Side-chain changes in a nanobody against a bacterial sugar fermentation stimulation protein

The target is a bacterial protein containing a sugar fermentation stimulation protein C-terminal domain, and this sequence may be just one domain of it: MRELLCRGKNCTLVENGIALFPDAVTARGLKHLVDFQQEIKGGHRAVMFYLIQRMDAEVFSPADMIDSAYSMELRKAVDNGLEILAYDVYLDLNKIYLNRKLPVRL

Its site is mostly beta strand, taking in Leu4 to Asn10, Arg45 to Gln53, and Leu85 to Leu98.

The binder is a 125-residue nanobody, numbered sequentially along the chain, that starts as: QVQLVESGGGSVQAGGSLRLSCAASGSTYGILVMGWFRQAPGKEREGVAALLVVFGTPYYANSVKGRFTVSLDNAKNTVYLQMNSLKPEDTALYYCAAVTLFAVLRRGTAEYQYWGQGTQVTVSA

The two are predicted to dock like this:
């Protein structure tokens, strides 16, 4: 059975209007990308969802200068079928809201 | 499917403390928010605290700020509600709830879709 697998990542780093992930080297984040690629090989759909808790970002990119291994693996994962979405978001006690979908630049 | 199981409820005198737990199991992949609600007899259910799981960012109702603390143990998929300085008006059935990323992607917003059975908290004067 084909499944849709989603994982969210918090993105709080914004530089010059660019939301960036990660804000430090992330072995765990890298493992998640590798794991997603295995699920895609198994016939599943996978989506990485970058949640931007800032309102001053215009675009999302991986943070090449902070974690080049993560950035390279993200690009590889996308070539292998990983879907990426980036949204700035708002939360209150009863609801979560997606405010705006941001373009993704790899 | 996500299953939520609350525990830690009980009876305590005013000024006391209780810690509620909510263990998530099943398809916990993509849980985005976990929250605590309560419902007193004859009243509508109200939000108490929420935690954006990815960030660990807590939100609280004004009536519980400074007294209640929500936290997460990622390894156990368990959220906690530490309730201090309890008052008789905190007496209620407390529910844990969750929102998934899937729900938010469908409509751009989501309310809580998974709910536990509730755990009773009773605070005597």
């Amino acid at each position: 059975m084909r499944e849709l697998l989603c994982r969210g990542k918090n993105c709080t780093l914004v530089e010059n209007g660019i939301a960036l992930f990660p804000d430090a080297v992330t072995a765990r984040g890298l493992k998640h990308l590798v794991d997603f690629q295995q699920e895609i090989k198994g016939g599943h759909r996978a989506v990485m969802f970058y949640l931007i808790q800032r309102m001053d970002a215009e675009v999302f990119s991986p943070a090449d200068m902070i974690d080049s291994a993560y950035s390279m693996e993200l690009r590889k994962a996308v070539d292998n079928g990983l879907e990426i979405l980036a949204y700035d978001v708002y939360l209150d006690l009863n609801k979560i809201y997606l405010n705006r979908k941001l373009p993704v630049r790899l | 499917q996500v299953q939520l199981v609350e525990s830690g409820g009980g009876s305590v005198q005013a000024g006391g403390s209780l810690r509620l737990s909510c263990a998530a199991s099943g398809s916990t992949y993509g849980i985005l928010v976990m929250g605590w609600f309560r419902q007193a007899p004859g009243k509508e259910r109200e939000g108490v605290a929420a935690l954006l799981v990815v960030f660990g960012t807590p939100y609280y109702a004004n009536s519980v700020k400074g007294r209640f603390t929500v936290s997460l143990d990622n390894a156990k998929n368990t959220v906690y509600l530490q309730m201090n300085s309890l008052k008789p008006e905190d007496t209620a059935l407390y529910y844990c709830a969750a929102v998934t990323l899937f729900a938010v992607l469908r409509r751009g917003t989501a309310e809580y879709q998974y709910w536990g059975q509730g755990t009773q908290v009773t605070v005597s004067a």

All structures and binding effects here are computational predictions, with no experiments behind them. Each round changes the best design so far, called the template. The first template has no reliably modelled position on the target.

1. Val54 to Ala in CDR2 comes with Ala110 to Asp in CDR3, and neither old residue has contacts we can trust. The pair is predicted to weaken binding and is dropped. The variant has no dependable pose either, so the structure offers no explanation.

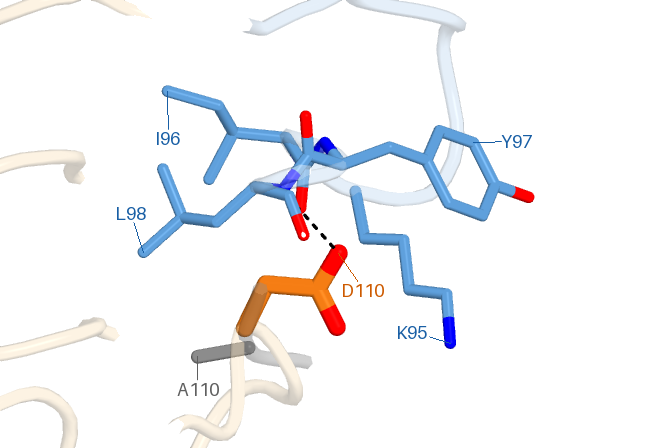
Ala110 to Asp in an overlay near target Lys95 to Leu98, with the old side chain gray, the new one orange and target residues blue. Throughout, dashed lines are the polar contacts of just the one model drawn; the discussion ignores those that don't recur across predictions.

2. Tyr29 to Glu in CDR1 and Leu52 to Ala in CDR2 each remove a bulky side chain whose partners are unknown. The variant scores about level with the template, which stays. Its placement is still uncertain, so this says little about either position.

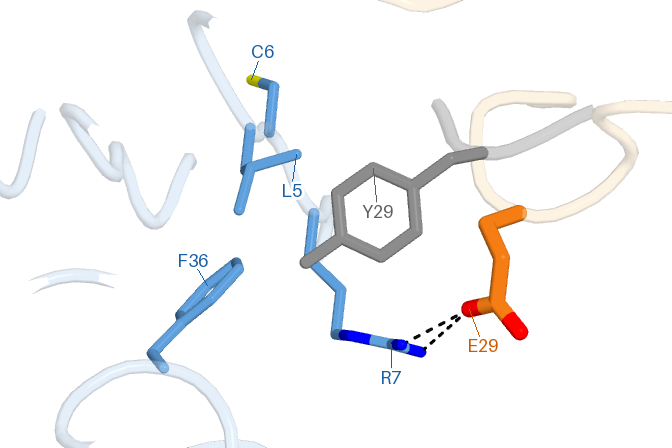
Tyr29 to Glu, with target Leu5, Cys6, Arg7 and Phe36.

3. Two conservative CDR3 changes, Val99 to Ile and Leu105 to Ile, again start without known contacts. This design is predicted to bind better and becomes the template. A credible pose appears, with binder Ile99 against target Lys95 and Ile96, and binder Ile105 against target Phe49. A closer hydrophobic fit is the likely reason, though either change could be responsible.

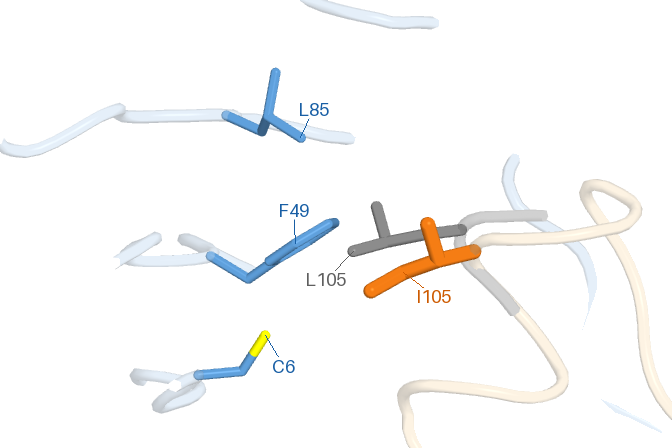
Leu105 to Ile, with target Cys6, Phe49 and Leu85.

4. Gly108 to Pro and Ala110 to Ile alter two CDR3 residues that make backbone-to-backbone hydrogen bonds, to target Leu98 and Ile96 respectively. The combination is computed to be unfavorable and is discarded. The pose becomes unreliable. Proline restricts the backbone and isoleucine adds branched bulk, so either might disturb this strand-like pairing.

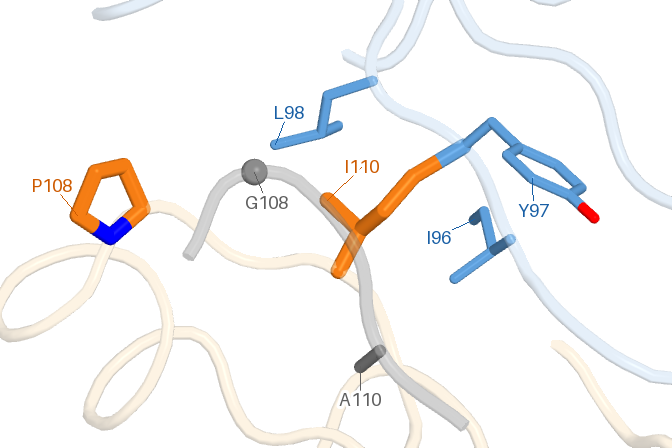
Ala110 to Ile and Gly108 to Pro, with target Ile96, Tyr97 and Leu98.

5. Phe102 to Asn, Val104 to Pro and Thr109 to Arg all fall in CDR3. Phe102 rests on target Leu4 and Cys6, and Val104 on target Ile96 and Leu98. Thr109 touches target Tyr97 and hydrogen bonds to the backbone of target Ile96. The variant scores below the template and is set aside. It has no settled placement, perhaps because three packing residues change character at once.

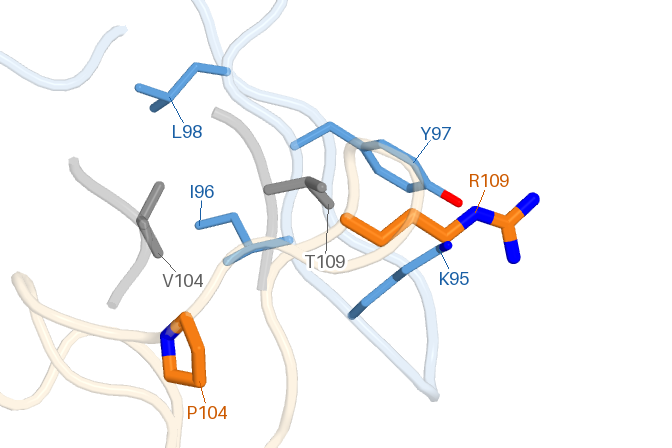
Thr109 to Arg and Val104 to Pro, overlaid beside target Lys95 to Leu98.

6. Leu32 to Tyr changes a CDR1 residue lying on target Leu51 and Ile96. Phe55 to Leu changes a CDR2 residue that touches target Asn10 and Thr12 and makes a backbone hydrogen bond to Asn10. Predicted binding is essentially unchanged, so the template stands. Tyr32 keeps the packing and adds a hydrogen bond to target Asn10, while Leu55 only packs against that residue. Binder Tyr59 loses its hydrogen bond to target Gln53, and binder Phe102 leaves target Cys6. Gains and losses may simply cancel.

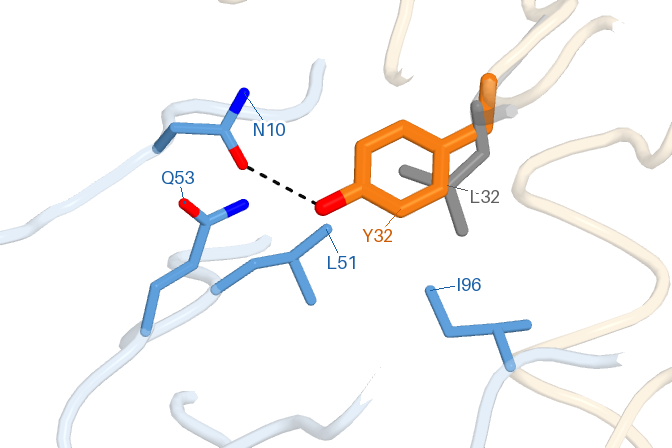
Leu32 to Tyr, with target Asn10, Leu51, Gln53 and Ile96.

7. Glu111 to Tyr and Tyr112 to Glu swap CDR3 neighbors that touch target Lys95 and Asn94, respectively. By the model, the result is much less likely to bind, and it is not kept. No trustworthy pose remains. The composition is identical, so order matters, possibly because the acid is best placed beside the target's lysine.

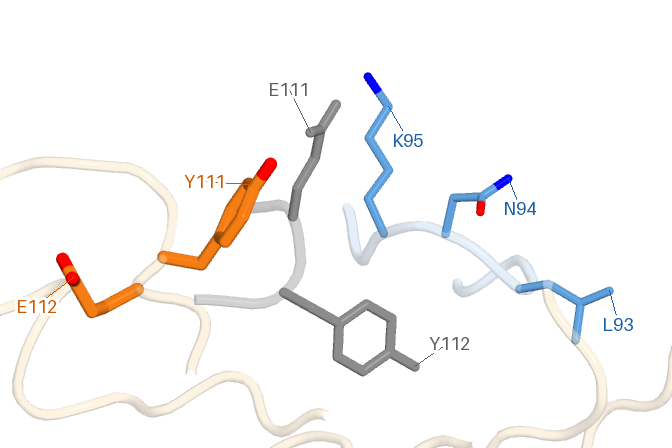
Glu111 to Tyr and Tyr112 to Glu, overlaid beside target Leu93, Asn94 and Lys95.

8. Gly30 to Ser, Gly108 to Pro and Thr109 to Phe come together. Gly30 has no consistent partner, Gly108 pairs with the backbone of target Leu98, and Thr109 contacts target Ile96 and Tyr97. The trio is predicted to strengthen binding, and all three carry forward. Ser30 grazes target Cys6, Pro108 keeps the backbone bond, and Phe109 lies against target Tyr97 without threonine's hydrogen bond. Binder Leu101 gains target Arg7, while binder Val104 loses target Ile96. Aromatic packing and a stiffer loop may both help. Proline is evidently tolerated here, which makes Ile110 the likelier problem in round 4.

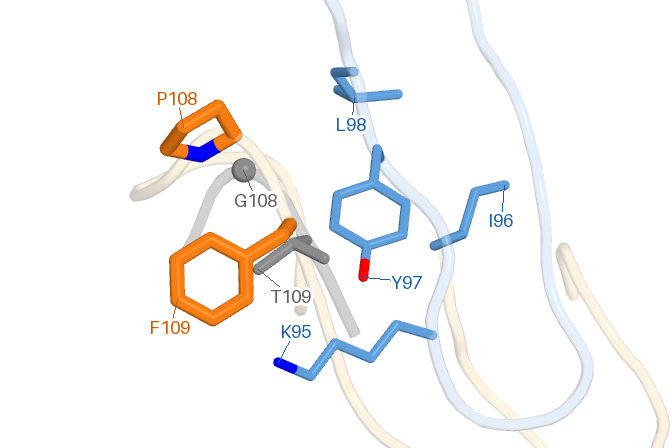
Thr109 to Phe and Gly108 to Pro, with target Lys95 to Leu98.

9. Phe55 to Gln and Tyr59 to Trp are both in CDR2. Phe55 now covers target Asn10, Thr12, Leu51 and Gln53, while Tyr59 hydrogen bonds to target Gln53 and touches target Leu91. The design scores far below the template and is dropped. Gln55 finds no lasting partner, and Trp59 keeps only the Leu91 contact. The binder shifts, its Leu32 and Val33 leaving target Ile96 and its Leu101 leaving target Arg7. The two original rings probably help hold it in place.

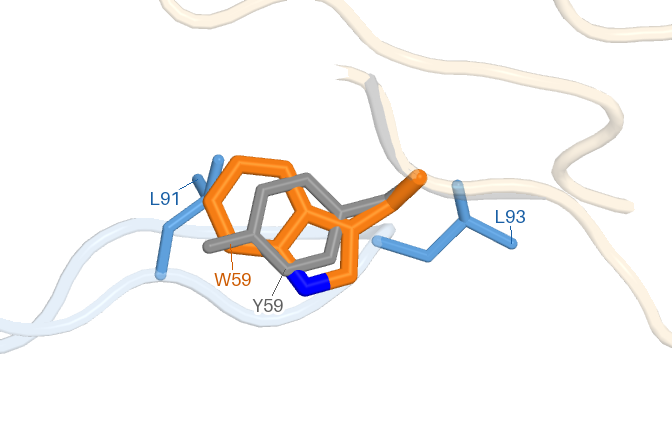
Tyr59 to Trp in an overlay with target Leu91 and Leu93.

10. Leu32 to Arg, Val33 to Phe and Pro108 to Ser are tried next. Leu32 and Val33 both contact target Ile96, Val33 also reaches target Leu91, and Pro108 pairs with target Leu98. These changes are computed to be strongly unfavorable and are not retained. The model can no longer place the binder with confidence. A charge and a larger ring may fit this hydrophobic patch poorly, and serine may loosen CDR3.

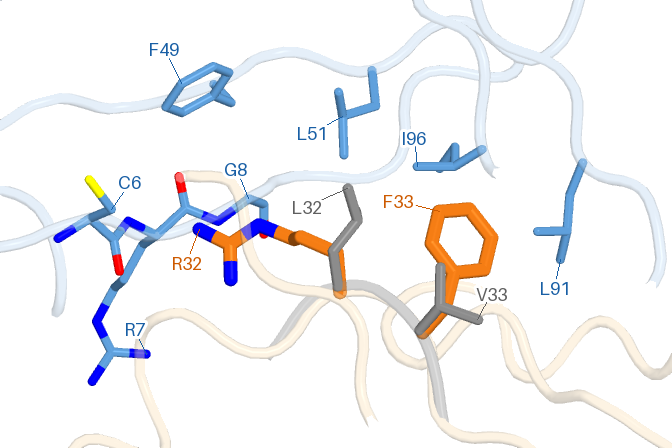
Val33 to Phe and Leu32 to Arg, overlaid near target Phe49, Leu51, Leu91 and Ile96.

11. Leu52 to Asn, Tyr59 to Met and Phe109 to Val replace residues that touch target Gln53, target Gln53 and Leu91, and target Tyr97, respectively. The variant is predicted to bind much worse, leaving the template as it is. Its pose is uncertain. Losing two rings and a leucine plausibly costs too much packing, but no single change can be blamed.

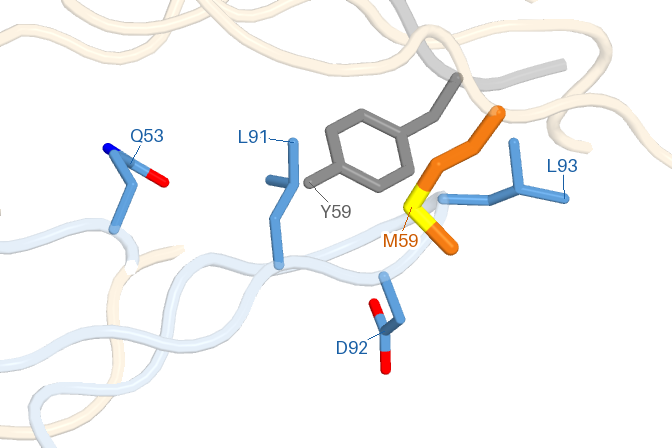
Tyr59 to Met, with target Gln53, Leu91, Asp92 and Leu93.

12. Tyr59 to Phe removes the hydroxyl from a residue hydrogen bonded to target Gln53, and Ile99 to Val trims a carbon from one touching target Ile96. The pair is predicted to weaken binding sharply and is discarded. No convincing pose survives, which suggests that the hydroxyl, the extra carbon or both matter to the fit.

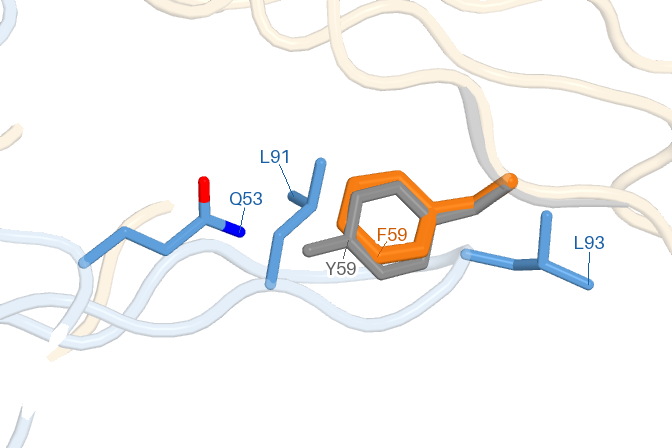
Tyr59 to Phe, overlaid near target Gln53, Leu91 and Leu93.

13. Val54 to Ala and Ala110 to Asp return, joined by Ile105 to Leu. Val54 lies along target Gly8, Lys9 and Asn10, Ala110 pairs with target Ile96, and Ile105 touches target Phe49. The variant scores far below the template, which is kept. Its placement is unreliable. As in round 1, alanine may give up useful packing, or aspartate may put a charge too near the paired backbones.

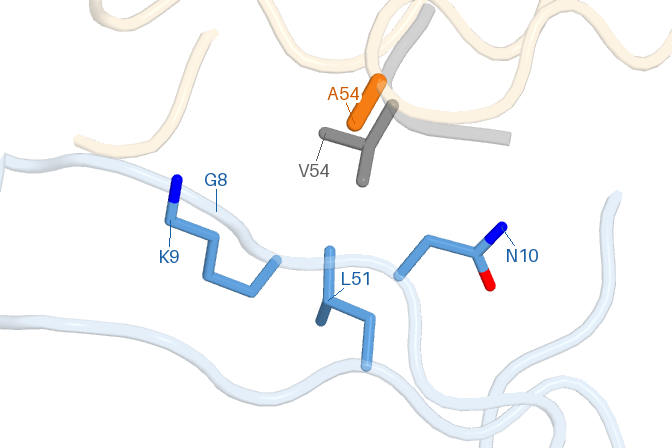
Val54 to Ala, overlaid near target Gly8, Lys9, Asn10 and Leu51.

14. Tyr29 to Ile changes a residue that only brushes target Cys6 and Arg7, and Ile105 to Phe enlarges the one on target Phe49. Predicted binding hardly moves, and neither is adopted. Ile29 rests on target Arg7, Phe105 spreads over target Leu4, Cys6, Val47 and Phe49, and binder Ser30 settles against target Cys6. There seems to be room for a ring at 105, but the wider contact brings no net predicted gain.

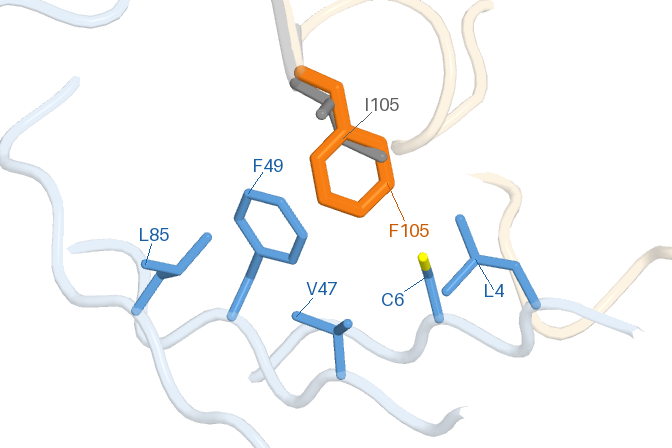
Ile105 to Phe, with target Leu4, Cys6, Val47, Phe49 and Leu85.

15. Ser30 to Phe, Val33 to Asp and Val54 to Leu are combined. Ser30 skims target Cys6, Val33 sits on target Leu91 and Ile96, and Val54 runs along target Gly8 to Asn10. The model finds this design far less likely to bind, so it is dropped. It lacks a dependable pose. Putting an acid against hydrophobic side chains is a likely cost, though both larger residues could also crowd the interface.

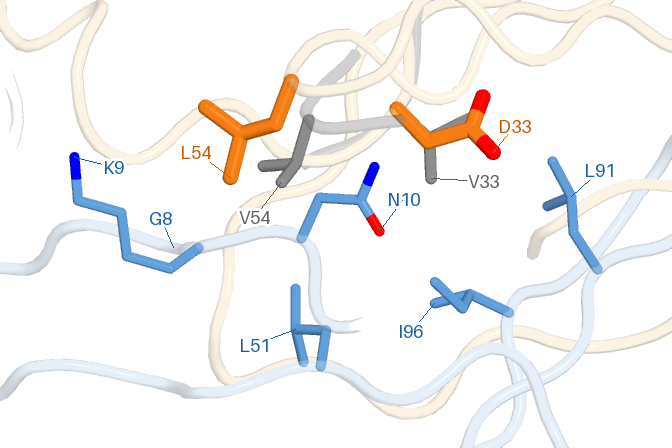
Val54 to Leu and Val33 to Asp, overlaid near target Gly8 to Asn10, Leu51, Leu91 and Ile96.

16. Phe102 to Gln changes the CDR3 residue on target Leu4 and Cys6, and Gln113 to Asn changes one with no regular partner. The pair is predicted to strengthen binding greatly and becomes the template. Gln102 keeps both contacts and adds a hydrogen bond to the backbone of target Leu4, while Asn113 still has no steady contact. Binder Ser30 now hydrogen bonds to the backbone of target Cys6, binder Tyr29 packs against that cysteine, and binder Val54 reaches target Leu51. Binder Glu111 loses a salt bridge to target Lys95. Glutamine is the likelier contributor, being long enough to pack while satisfying a backbone group, but it is not tested alone.

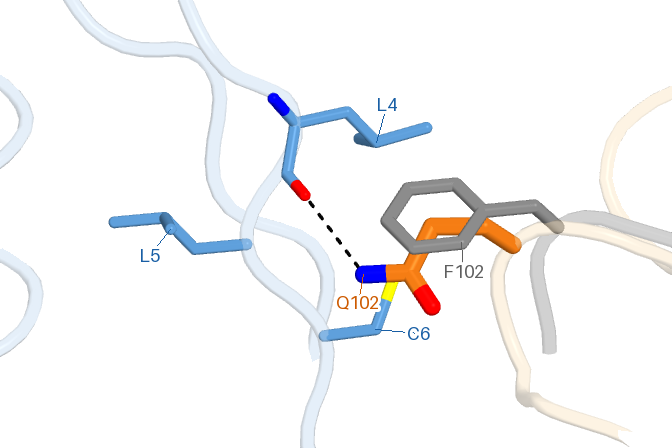
Phe102 to Gln, with target Leu4, Leu5 and Cys6.

The round 16 design is the overall best, scoring far above the start with a confidently modelled interface. It carries Ser30, Ile99, Gln102, Ile105, Pro108, Phe109 and Asn113: QVQLVESGGGSVQAGGSLRLSCAASGSTYSILVMGWFRQAPGKEREGVAALLVVFGTPYYANSVKGRFTVSLDNAKNTVYLQMNSLKPEDTALYYCAAITLQAVIRRPFAEYNYWGQGTQVTVSA

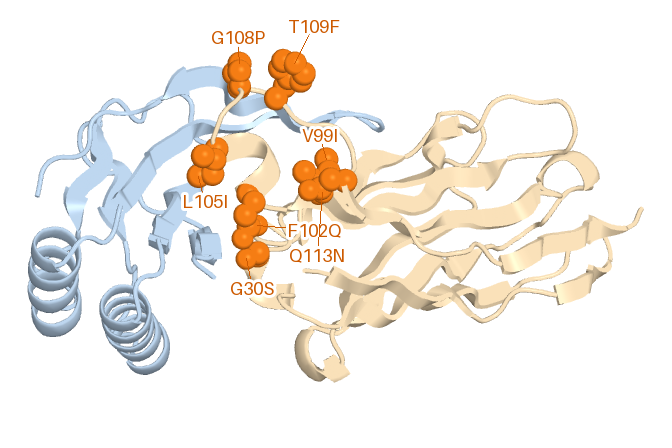
The final complex, with the target pale blue, the binder pale orange and side chains that differ from the start as orange spheres.

For this target, the predictions favor hydrophobic packing flanked by hydrogen bonds to the target's backbone. Binder Pro108 and Ala110 pair with target Leu98 and Ile96, while binder Phe109 lies on target Tyr97. Along another strand, the polar binder residues Gln102 and Ser30 bond to target Leu4 and Cys6.

In between, the model favors aliphatic side chains: binder Leu32, Val33 and Ile99 on target Ile96, and binder Leu101, Val104 and Ile105 on target Phe49. In CDR2, it favors Val54 and Phe55 near target Asn10 and Leu51, and Tyr59 on target Leu91, although that tyrosine's hydrogen bond is absent from the final model.

The predictions argue against charges at binder positions 32, 33 and 110, extra bulk at 33 and 110, replacing Val54 or Tyr59, and swapping Glu111 with Tyr112. Every round combines changes, so these warnings about single positions remain inferences.